# Reading a minibinder's interface with a DUF6883 domain

## The starting design

The starting design is a helical minibinder of 94 residues. It lays its first two helices and their connecting loop against the target, a DUF6883 domain-containing protein from Desulfobacterales.

Target sequence: MTLGDIVDEIFIDPRKLTHYALNLNSLHGKHKAIVFQKVFNYNQNNHNHLLKQLQNKALKSETFFHSKDKYGSRYTVDIDIEGINKQKGTVRTGWIITKNSNQARLATIYVLKEKK

Starting binder sequence: DLEEEIEFMADVEQIVQENFMDVPVPFDVIDDVIDKFMEHFEKAYNISKNLITRETLEEMFEEAMSKLDEEDRKKLKKDIDKIIDAILKEVYNQ

Backbone model:
């Protein structure tokens, strides 16, 4: 199952990246930001390269049901991402689809670190 | 030193994140619990890693979930023991 089997389009607020997941100065995002920097060399300044890949790949990526309530449904999507220096890895994303919507909105994002 | 400490905190957050992400609770609830737990954990660890015990980790999670409704709390509590086991292993290399 892919996200494109569920919705026609996605929406990513870029501030999820610039103000949180890629922000080393964010109180709550900083640990995610360090992993993005170390694994992919992504930061606030080059965030558009990550954003573009998410927008191009999310609908085609393998997707798992998470939960559903009266407001909508939630899915997780693991997306293959290439870093600035062609590093390869996986980013886990969480998406919300409000009731009666054809659009998934990004709620959470972090790097799946490779375990040793 | 400082770089190693930052990487260690990211490793601990990853343990919690990966174990909670699949629990059928809203993403913002999960993120809030993780953020609150990590604040408590980082503060205690920076004083002394000897403050990191099963009991103190249980207290940190209980405080992080203190404002959740009972249903959400019950769902997240199912994974806490294995998360604590993994964290203690990471702190003490067990």
């Amino acid at each position: 199952m892919t996200l494109g089997d569920i919705v026609d389009e996605i929406f990513i607020d870029p501030r999820k990246l610039t103000h949180y997941a890629l922000n080393l100065n964010s109180l709550h995002g900083k640990h995610k930001a360090i992993v993005f920097q170390k694994v992919f060399n992504y930061n606030q300044n080059n965030h558009n390269h990550l954003l573009k890949q998410l927008q191009n790949k999310a609908l085609k990526s393998e997707t798992f049901f998470h939960s559903k309530d009266k407001y909508g449904s939630r899915y997780t999507v693991d997306i293959d991402i290439e870093g600035i220096n062609k590093q390869k890895g996986t980013v886990r994303t969480g998406w919300i689809i409000t009731k009666n919507s054809n659009q998934a909105r990004l709620a959470t994002i972090y790097v799946l670190k490779e375990k040793k | 030193d400082l770089e190693e400490e930052i990487e260690f905190m990211a490793d601990v957050e990853q343990i919690v994140q990966e174990n909670f992400m699949d629990v059928p609770v809203p993403f913002d609830v999960i993120d809030d619990v993780i953020d609150k737990f990590m604040e408590h954990f980082e503060k205690a660890y920076n004083i002394s890693k000897n403050l990191i015990t099963r009991e103190t980790l249980e207290e940190m999670f209980e405080e992080a979930m203190s404002k959740l409704d009972e249903e959400d709390r019950k769902k997240l509590k199912k994974d806490i023991d294995k998360i604590i086991d993994a964290i203690l292993k990471e702190v003490y290399n067990q």

Binder helix 1 runs past the target's His31, Lys32, Ile34 and Lys38 and continues toward Tyr110 and Lys113. The loop hydrogen-bonds through its backbone to target His66. On helix 2, binder Phe27 rests against the target's strands, Asp31 hydrogen-bonds to target Thr108, and later acidic residues meet target His28 and Lys30.

All structures and effects here are computed rather than measured, with each effect drawn from a comparison of predicted interfaces. Every mutant is built on the best design so far, called the baseline, and judged against it.

## E13S

This change is expected to help. In helix 1, Glu13 hydrogen-bonds to target His31 and forms a salt bridge with target Lys32. Serine gives up both interactions but still lies against the histidine.

The compensation appears elsewhere: binder Asp31 now pairs with Lys32, Met38 reaches target His31, and Ala10 meets target Ile34, although binder Met9 and Gln17 lose contacts. A smaller side chain may let the helices settle more favorably. E13S enters the baseline.

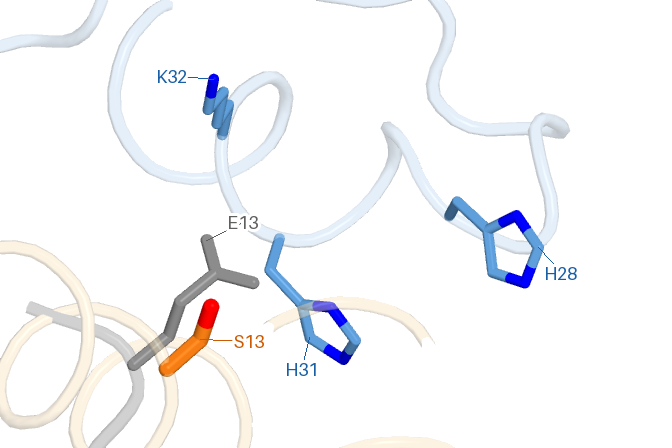
E13S beside target His28, His31 and Lys32, with the old side chain in gray, the new one in orange and target residues in blue. The close-ups each come from a single predicted structure, whose polar contacts are dashed; the text counts only contacts that most of the models share.

## Q17M + E39I

Together these changes are also expected to help. Gln17 in helix 1 contacts target Tyr110, while methionine lies against both that ring and target Lys32. Its flexible, nonpolar chain suits an aromatic face and the hydrocarbon stem of a lysine. In helix 2, Ile39 only grazes target His28, giving up the glutamate's hydrogen bond.

Binder Asp31 and Asp35 also gain contact with target Tyr20. We cannot divide the credit between the changes, and both are carried forward.

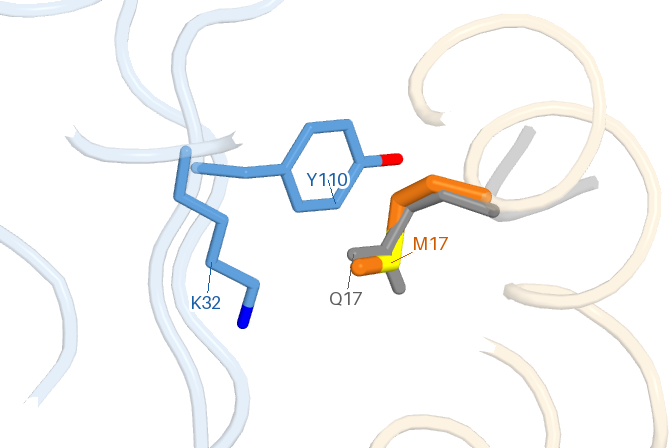
Q17M with target Lys32 and Tyr110.

## E18L + D35E

The pair is expected to hurt. Binder position 18 stays at the fringe of the interface as either glutamate or leucine. Asp35 is more involved, hydrogen-bonding to target Tyr20 and resting against both it and His28. Glu35 retains only His28, and binder Asp31 loses its Tyr20 contact too.

Glutamate has the same charge with an extra methylene, so its length may be a poor fit, though E18L could contribute. The baseline stands.

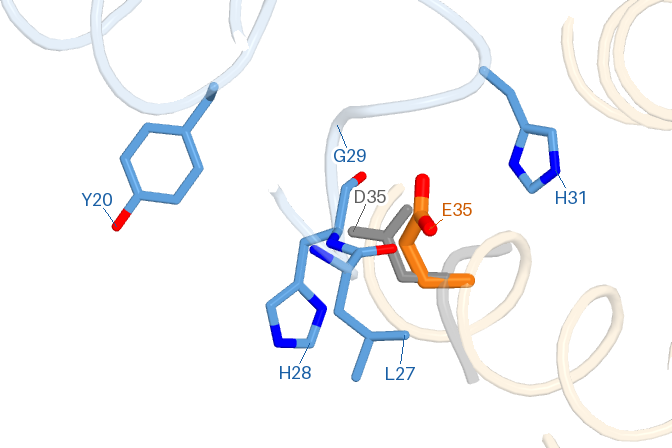
D35E among target Tyr20, Leu27, His28, Gly29 and His31.

## D22N + D35G

Little difference is expected from this mutant. In the binder's loop, position 22 only brushes the target before and after. Gly35 has no side chain to bond with target Tyr20 and scarcely reaches His28, and binder Asp31 again loses Tyr20.

The contacts do not explain why these losses cost so little. Unless Asn22 compensates, the Tyr20 hydrogen bond is dispensable here. Neither change is kept.

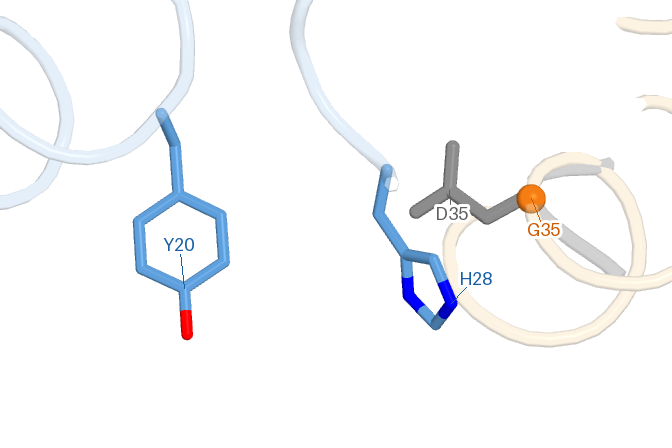
D35G near target Tyr20 and His28.

## F27M

This single change is expected to hurt badly. Binder Phe27 occupies a site formed by target His66, Arg74, Thr76, Gly94, Trp95, Ala107 and Thr108. With methionine, the prediction no longer places the binder reliably, so there are no new contacts to read.

Both residues are hydrophobic, which suggests that shape matters. A broad, rigid ring probably fills this site as a thin, flexible chain cannot. Phe27 stays.

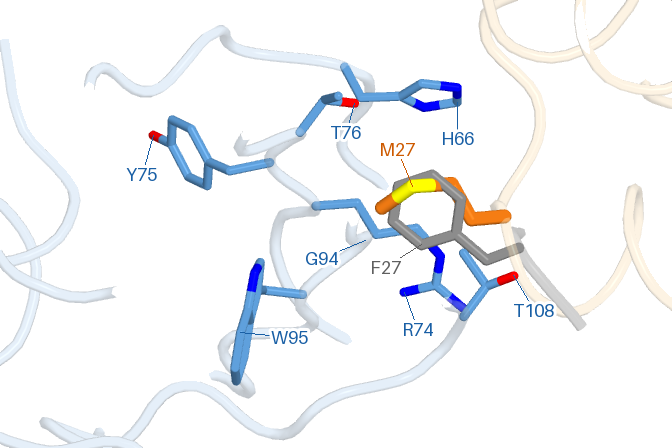
F27M at the site that includes target His66, Arg74, Thr76, Gly94, Trp95 and Thr108.

## E18V + D35Q

These changes are expected to hurt. Binder Val18 remains peripheral. Gln35 contacts target Leu27 and hydrogen-bonds to His28, but it leaves Tyr20, as does binder Asp31.

Since the glycine mutant loses Tyr20 without a clear penalty, that loss alone is an incomplete explanation. A longer side chain at 35 may be awkward, but both unfavorable pairs also put a hydrophobic residue at 18. The baseline is unchanged.

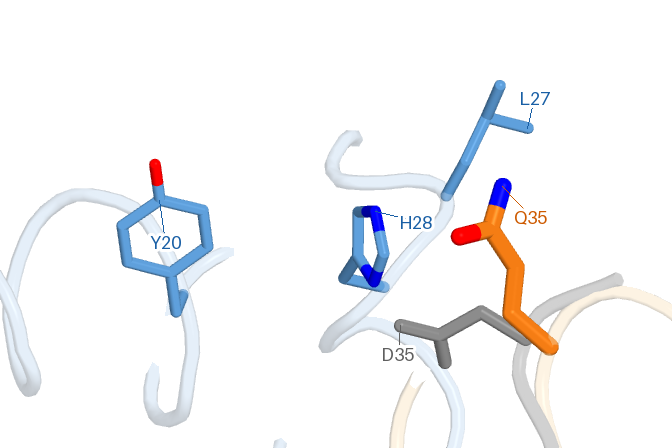
D35Q with target Tyr20, Leu27 and His28.

## M9L + A10I

Here the changes are expected to help. Binder position 9 only skims target His31 with either side chain. Ala10 touches just Ile34 on the target helix, whereas Ile10 spreads across Ile34, Val35 and Lys38. A larger, branched hydrocarbon suits this nonpolar patch and is the likelier source of the gain, although it is not tested alone.

Binder Glu7 gains a salt bridge to target Lys113, and Asp35 gains a hydrogen bond to the backbone of target Gly29. Packing is lost between Glu7 and target Lys38, and between binder Met21 and target Thr108. Both changes join the baseline.

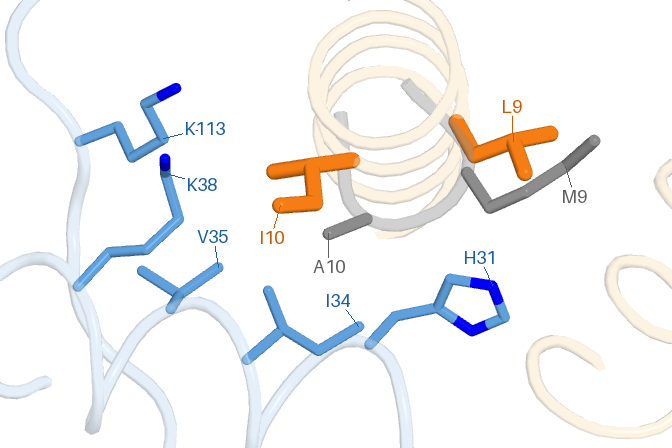
A10I and M9L with target His31, Ile34, Val35, Lys38 and Lys113.

## E4K + M17Q

The expected effect is roughly neutral. Binder position 4 makes no lasting target contact with either charge. Gln17 keeps target Tyr110 but releases Lys32. Elsewhere, binder Glu7 loses its salt bridges to target Lys38 and Lys113, while Met21 gains target Arg92.

Restoring glutamine costs little here, which cautions against crediting methionine alone for the gain from Q17M + E39I. The baseline stays.

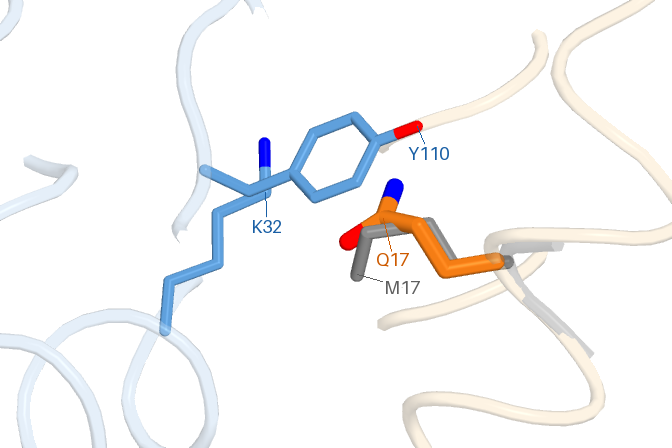
M17Q beside target Lys32 and Tyr110.

## V23I

This change is expected to make no real difference. The binder's loop residue 23 hydrogen-bonds to target His66 through its backbone, and isoleucine does so just as valine does. The extra carbon finds no new partner, so Val23 is retained.

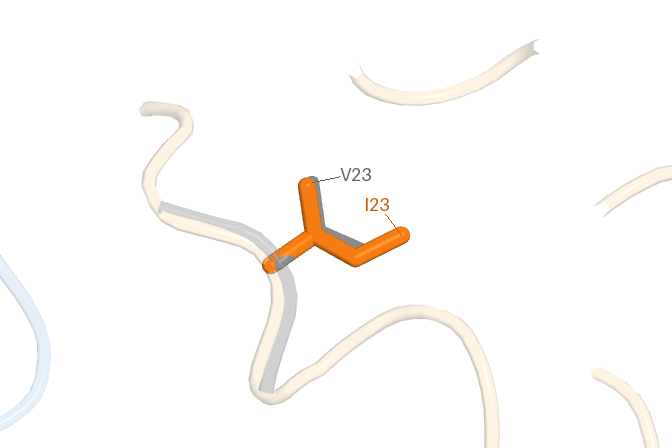
V23I, with no target residue close enough to be drawn.

## M17F

Phenylalanine here is expected to hurt. It touches target Lys32 and Tyr110, as methionine does, but the surrounding contacts shift. Binder Ser13 loses target His31, and Asp35 loses its bond to the target's Gly29 backbone. Binder Met21 gains target Thr108, and Glu42 gains a hydrogen bond to target His31.

The rigid ring may need more room than this spot offers, nudging the binder out of its preferred position. Met17 stays.

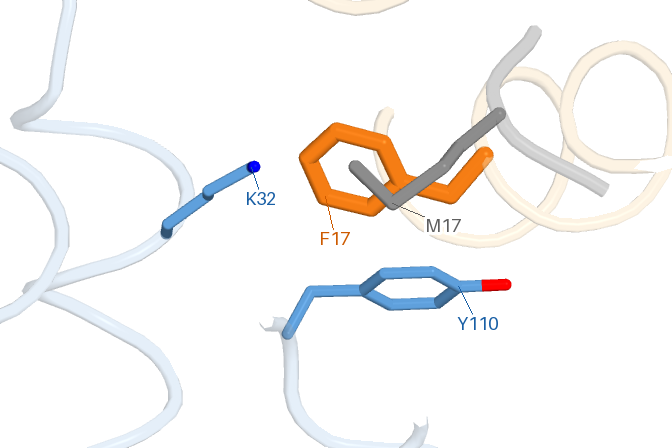
M17F against target Lys32 and Tyr110.

## I6L

No appreciable effect is expected. In helix 1, leucine makes fuller contact with target Ile34 than the glancing Ile6 does. The nonpolar pairing is chemically reasonable, but the added contact brings no clear gain and is not adopted.

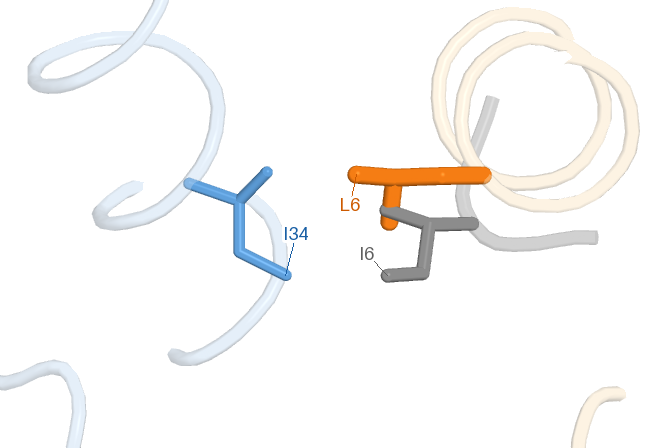
I6L next to target Ile34.

## M17D + P24Y

This pair is expected to hurt severely. In the baseline, Met17 lies against target Lys32 and Tyr110, and the loop's Pro24 brushes target His66 and Ser67. The mutant has no dependable predicted position on the target.

Aspartate puts a short, charged group where longer neutral chains are tolerated. Tyrosine adds bulk and removes proline's restraint on the loop. Either could be responsible, and both are dropped.

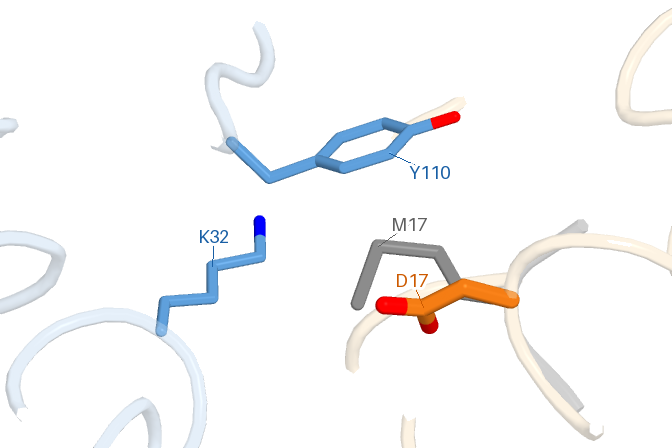
M17D laid onto the baseline's pose, with target Lys32 and Tyr110.

## M17Q + K77E

The mutant is expected to perform much like the baseline. Position 77, in binder helix 4, has no steady contact with the target in either form. Gln17 again holds target Tyr110 without Lys32, binder Met21 gains target Arg92, and binder Glu7 loses its bridge to target Lys113.

This reinforces the inference that glutamine is acceptable at 17. Neither change is carried forward.

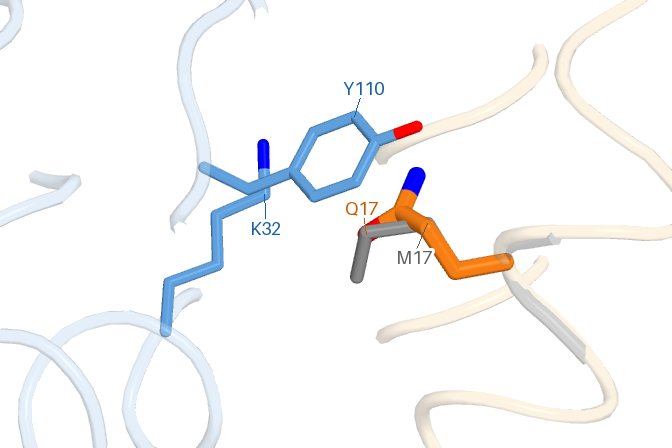
M17Q with target Lys32 and Tyr110.

## E18D

Shortening this acid is expected to neither help nor hurt. In the current baseline, Glu18 has no persistent target contact, and aspartate makes none either. Because the charge is preserved, this mutant cannot tell us whether the earlier hydrophobic replacements were harmless. Glu18 remains.

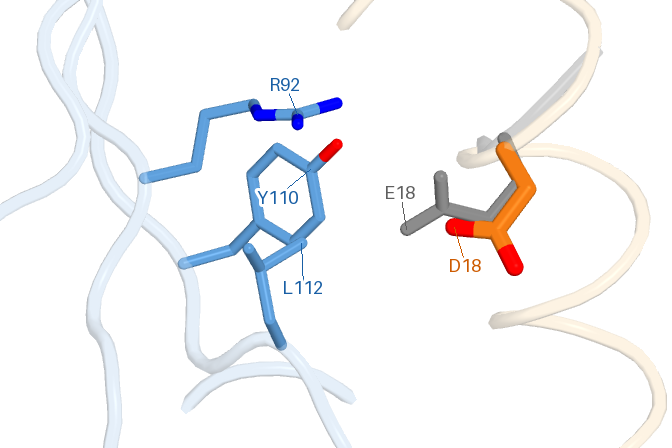
E18D with target Arg92, Tyr110 and Leu112.

## I10K + P26L

These changes are expected to hurt greatly. Baseline Ile10 covers target Ile34, Val35 and Lys38, while Pro26 in the loop leans on target Arg74. After the changes, the binder's placement becomes too uncertain to interpret.

Lysine would bring a positive charge onto a nonpolar patch beside target Lys38. Losing proline may also loosen the approach to binder Phe27. These explanations cannot be separated, and the baseline stands.

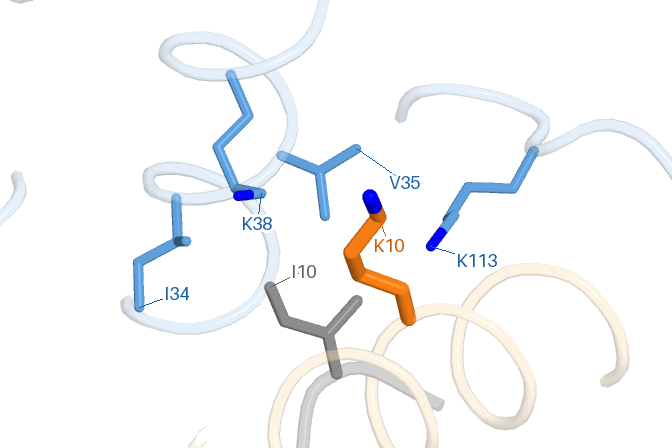
I10K laid onto the baseline's pose, near target Ile34, Val35, Lys38 and Lys113.

## I6L + M17L

The expected result is essentially unchanged. Binder Leu6 again contacts target Ile34 more fully, while Leu17 keeps target Tyr110 and loses Lys32. As with glutamine, a neutral side chain of moderate size seems sufficient at 17. Neither change is kept.

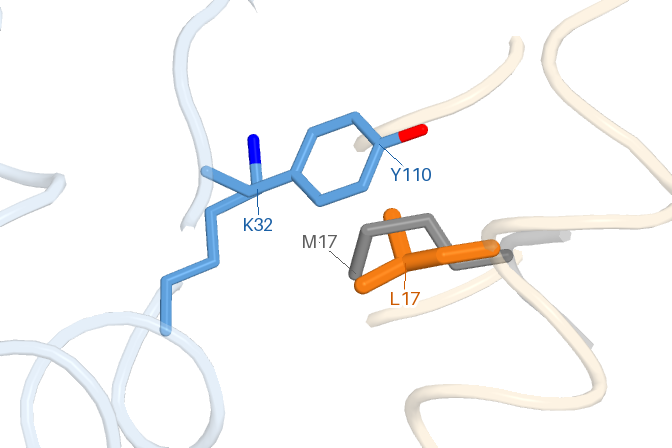
M17L beside target Lys32 and Tyr110.

## E3W + D35E

This combination is expected to hurt considerably. Binder Glu3 forms a salt bridge with target Lys38, and tryptophan removes it without finding a stable contact of its own. Glu35 hydrogen-bonds to target His28 but abandons Tyr20 and the Gly29 backbone. Binder Asp31 loses Tyr20 as well.

Every mutant with a longer residue at 35 fares worse, which suggests a size limit, though each includes another change. The lost salt bridge may add to the penalty here. Both changes are discarded.

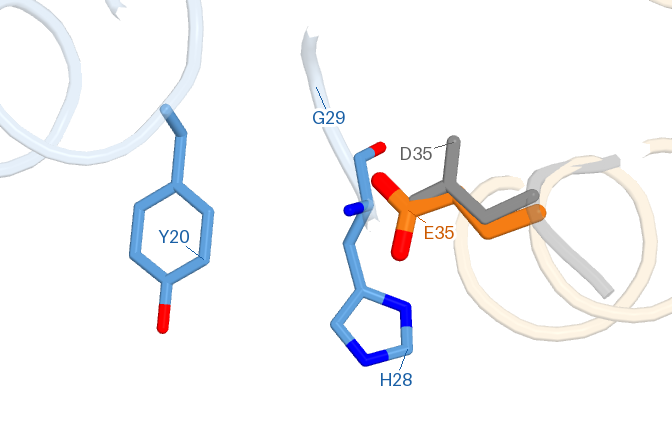
D35E with target Tyr20, His28 and Gly29.

## D31A

Alanine here is expected to hurt badly. In helix 2, Asp31 rests against target Tyr20, forms a salt bridge with Lys32 and hydrogen-bonds to Thr108. Without its carboxylate, no trustworthy binding arrangement is predicted.

This isolated change suggests that the aspartate is a polar anchor, linking target residues that are far apart in sequence. Asp31 is retained.

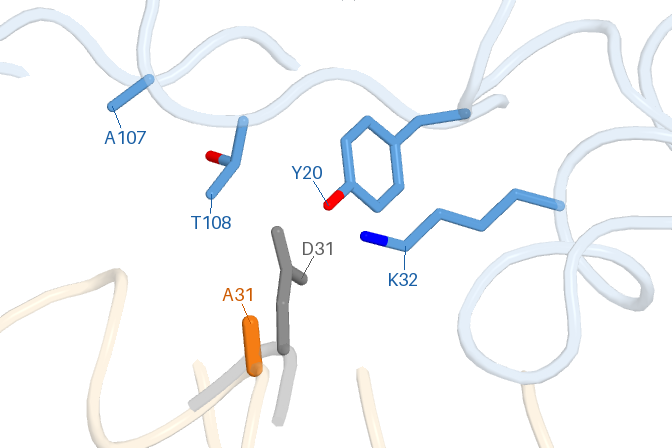
D31A among target Tyr20, Lys32, Ala107 and Thr108.

## The final design

The best design carries M9L + A10I + E13S + Q17M + E39I. Its interface is predicted with confidence and is expected to be far better than the starting one.

Final binder sequence: DLEEEIEFLIDVSQIVMENFMDVPVPFDVIDDVIDKFMIHFEKAYNISKNLITRETLEEMFEEAMSKLDEEDRKKLKKDIDKIIDAILKEVYNQ

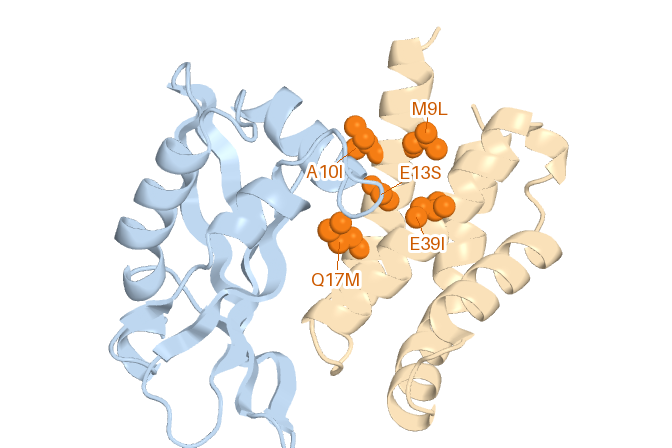
The final complex, with the target in pale blue, the binder in pale orange and side chains that differ from the start as orange spheres.

## What this target wants from a binder

The predictions most clearly favor two anchors on binder helix 2: an aromatic ring at 27 against the target's strands, and an aspartate at 31 that reaches target Lys32 and Thr108. Methionine at the first and alanine at the second are each expected to be very costly.

On helix 1, they favor a small serine at 13 and a branched hydrophobic residue at 10 over target Ile34 and Val35, the latter supported only by paired changes. Position 17 accepts methionine, leucine or glutamine against target Tyr110, while phenylalanine is disfavored. Position 35 appears to suit a short residue, with aspartate reaching target Tyr20 and Gly29.

Around these positions, the favored design pairs binder Glu3, Glu7, Asp11 and Glu42 with target lysines, and its loop backbone bonds to target His66. Conservative swaps at binder positions 6, 18 and 23 offer no predicted gain. On less certain evidence from paired changes, the predictions favor avoiding lysine at 10, aspartate at 17, tryptophan at 3, longer side chains at 35 and replacement of the loop prolines at 24 and 26.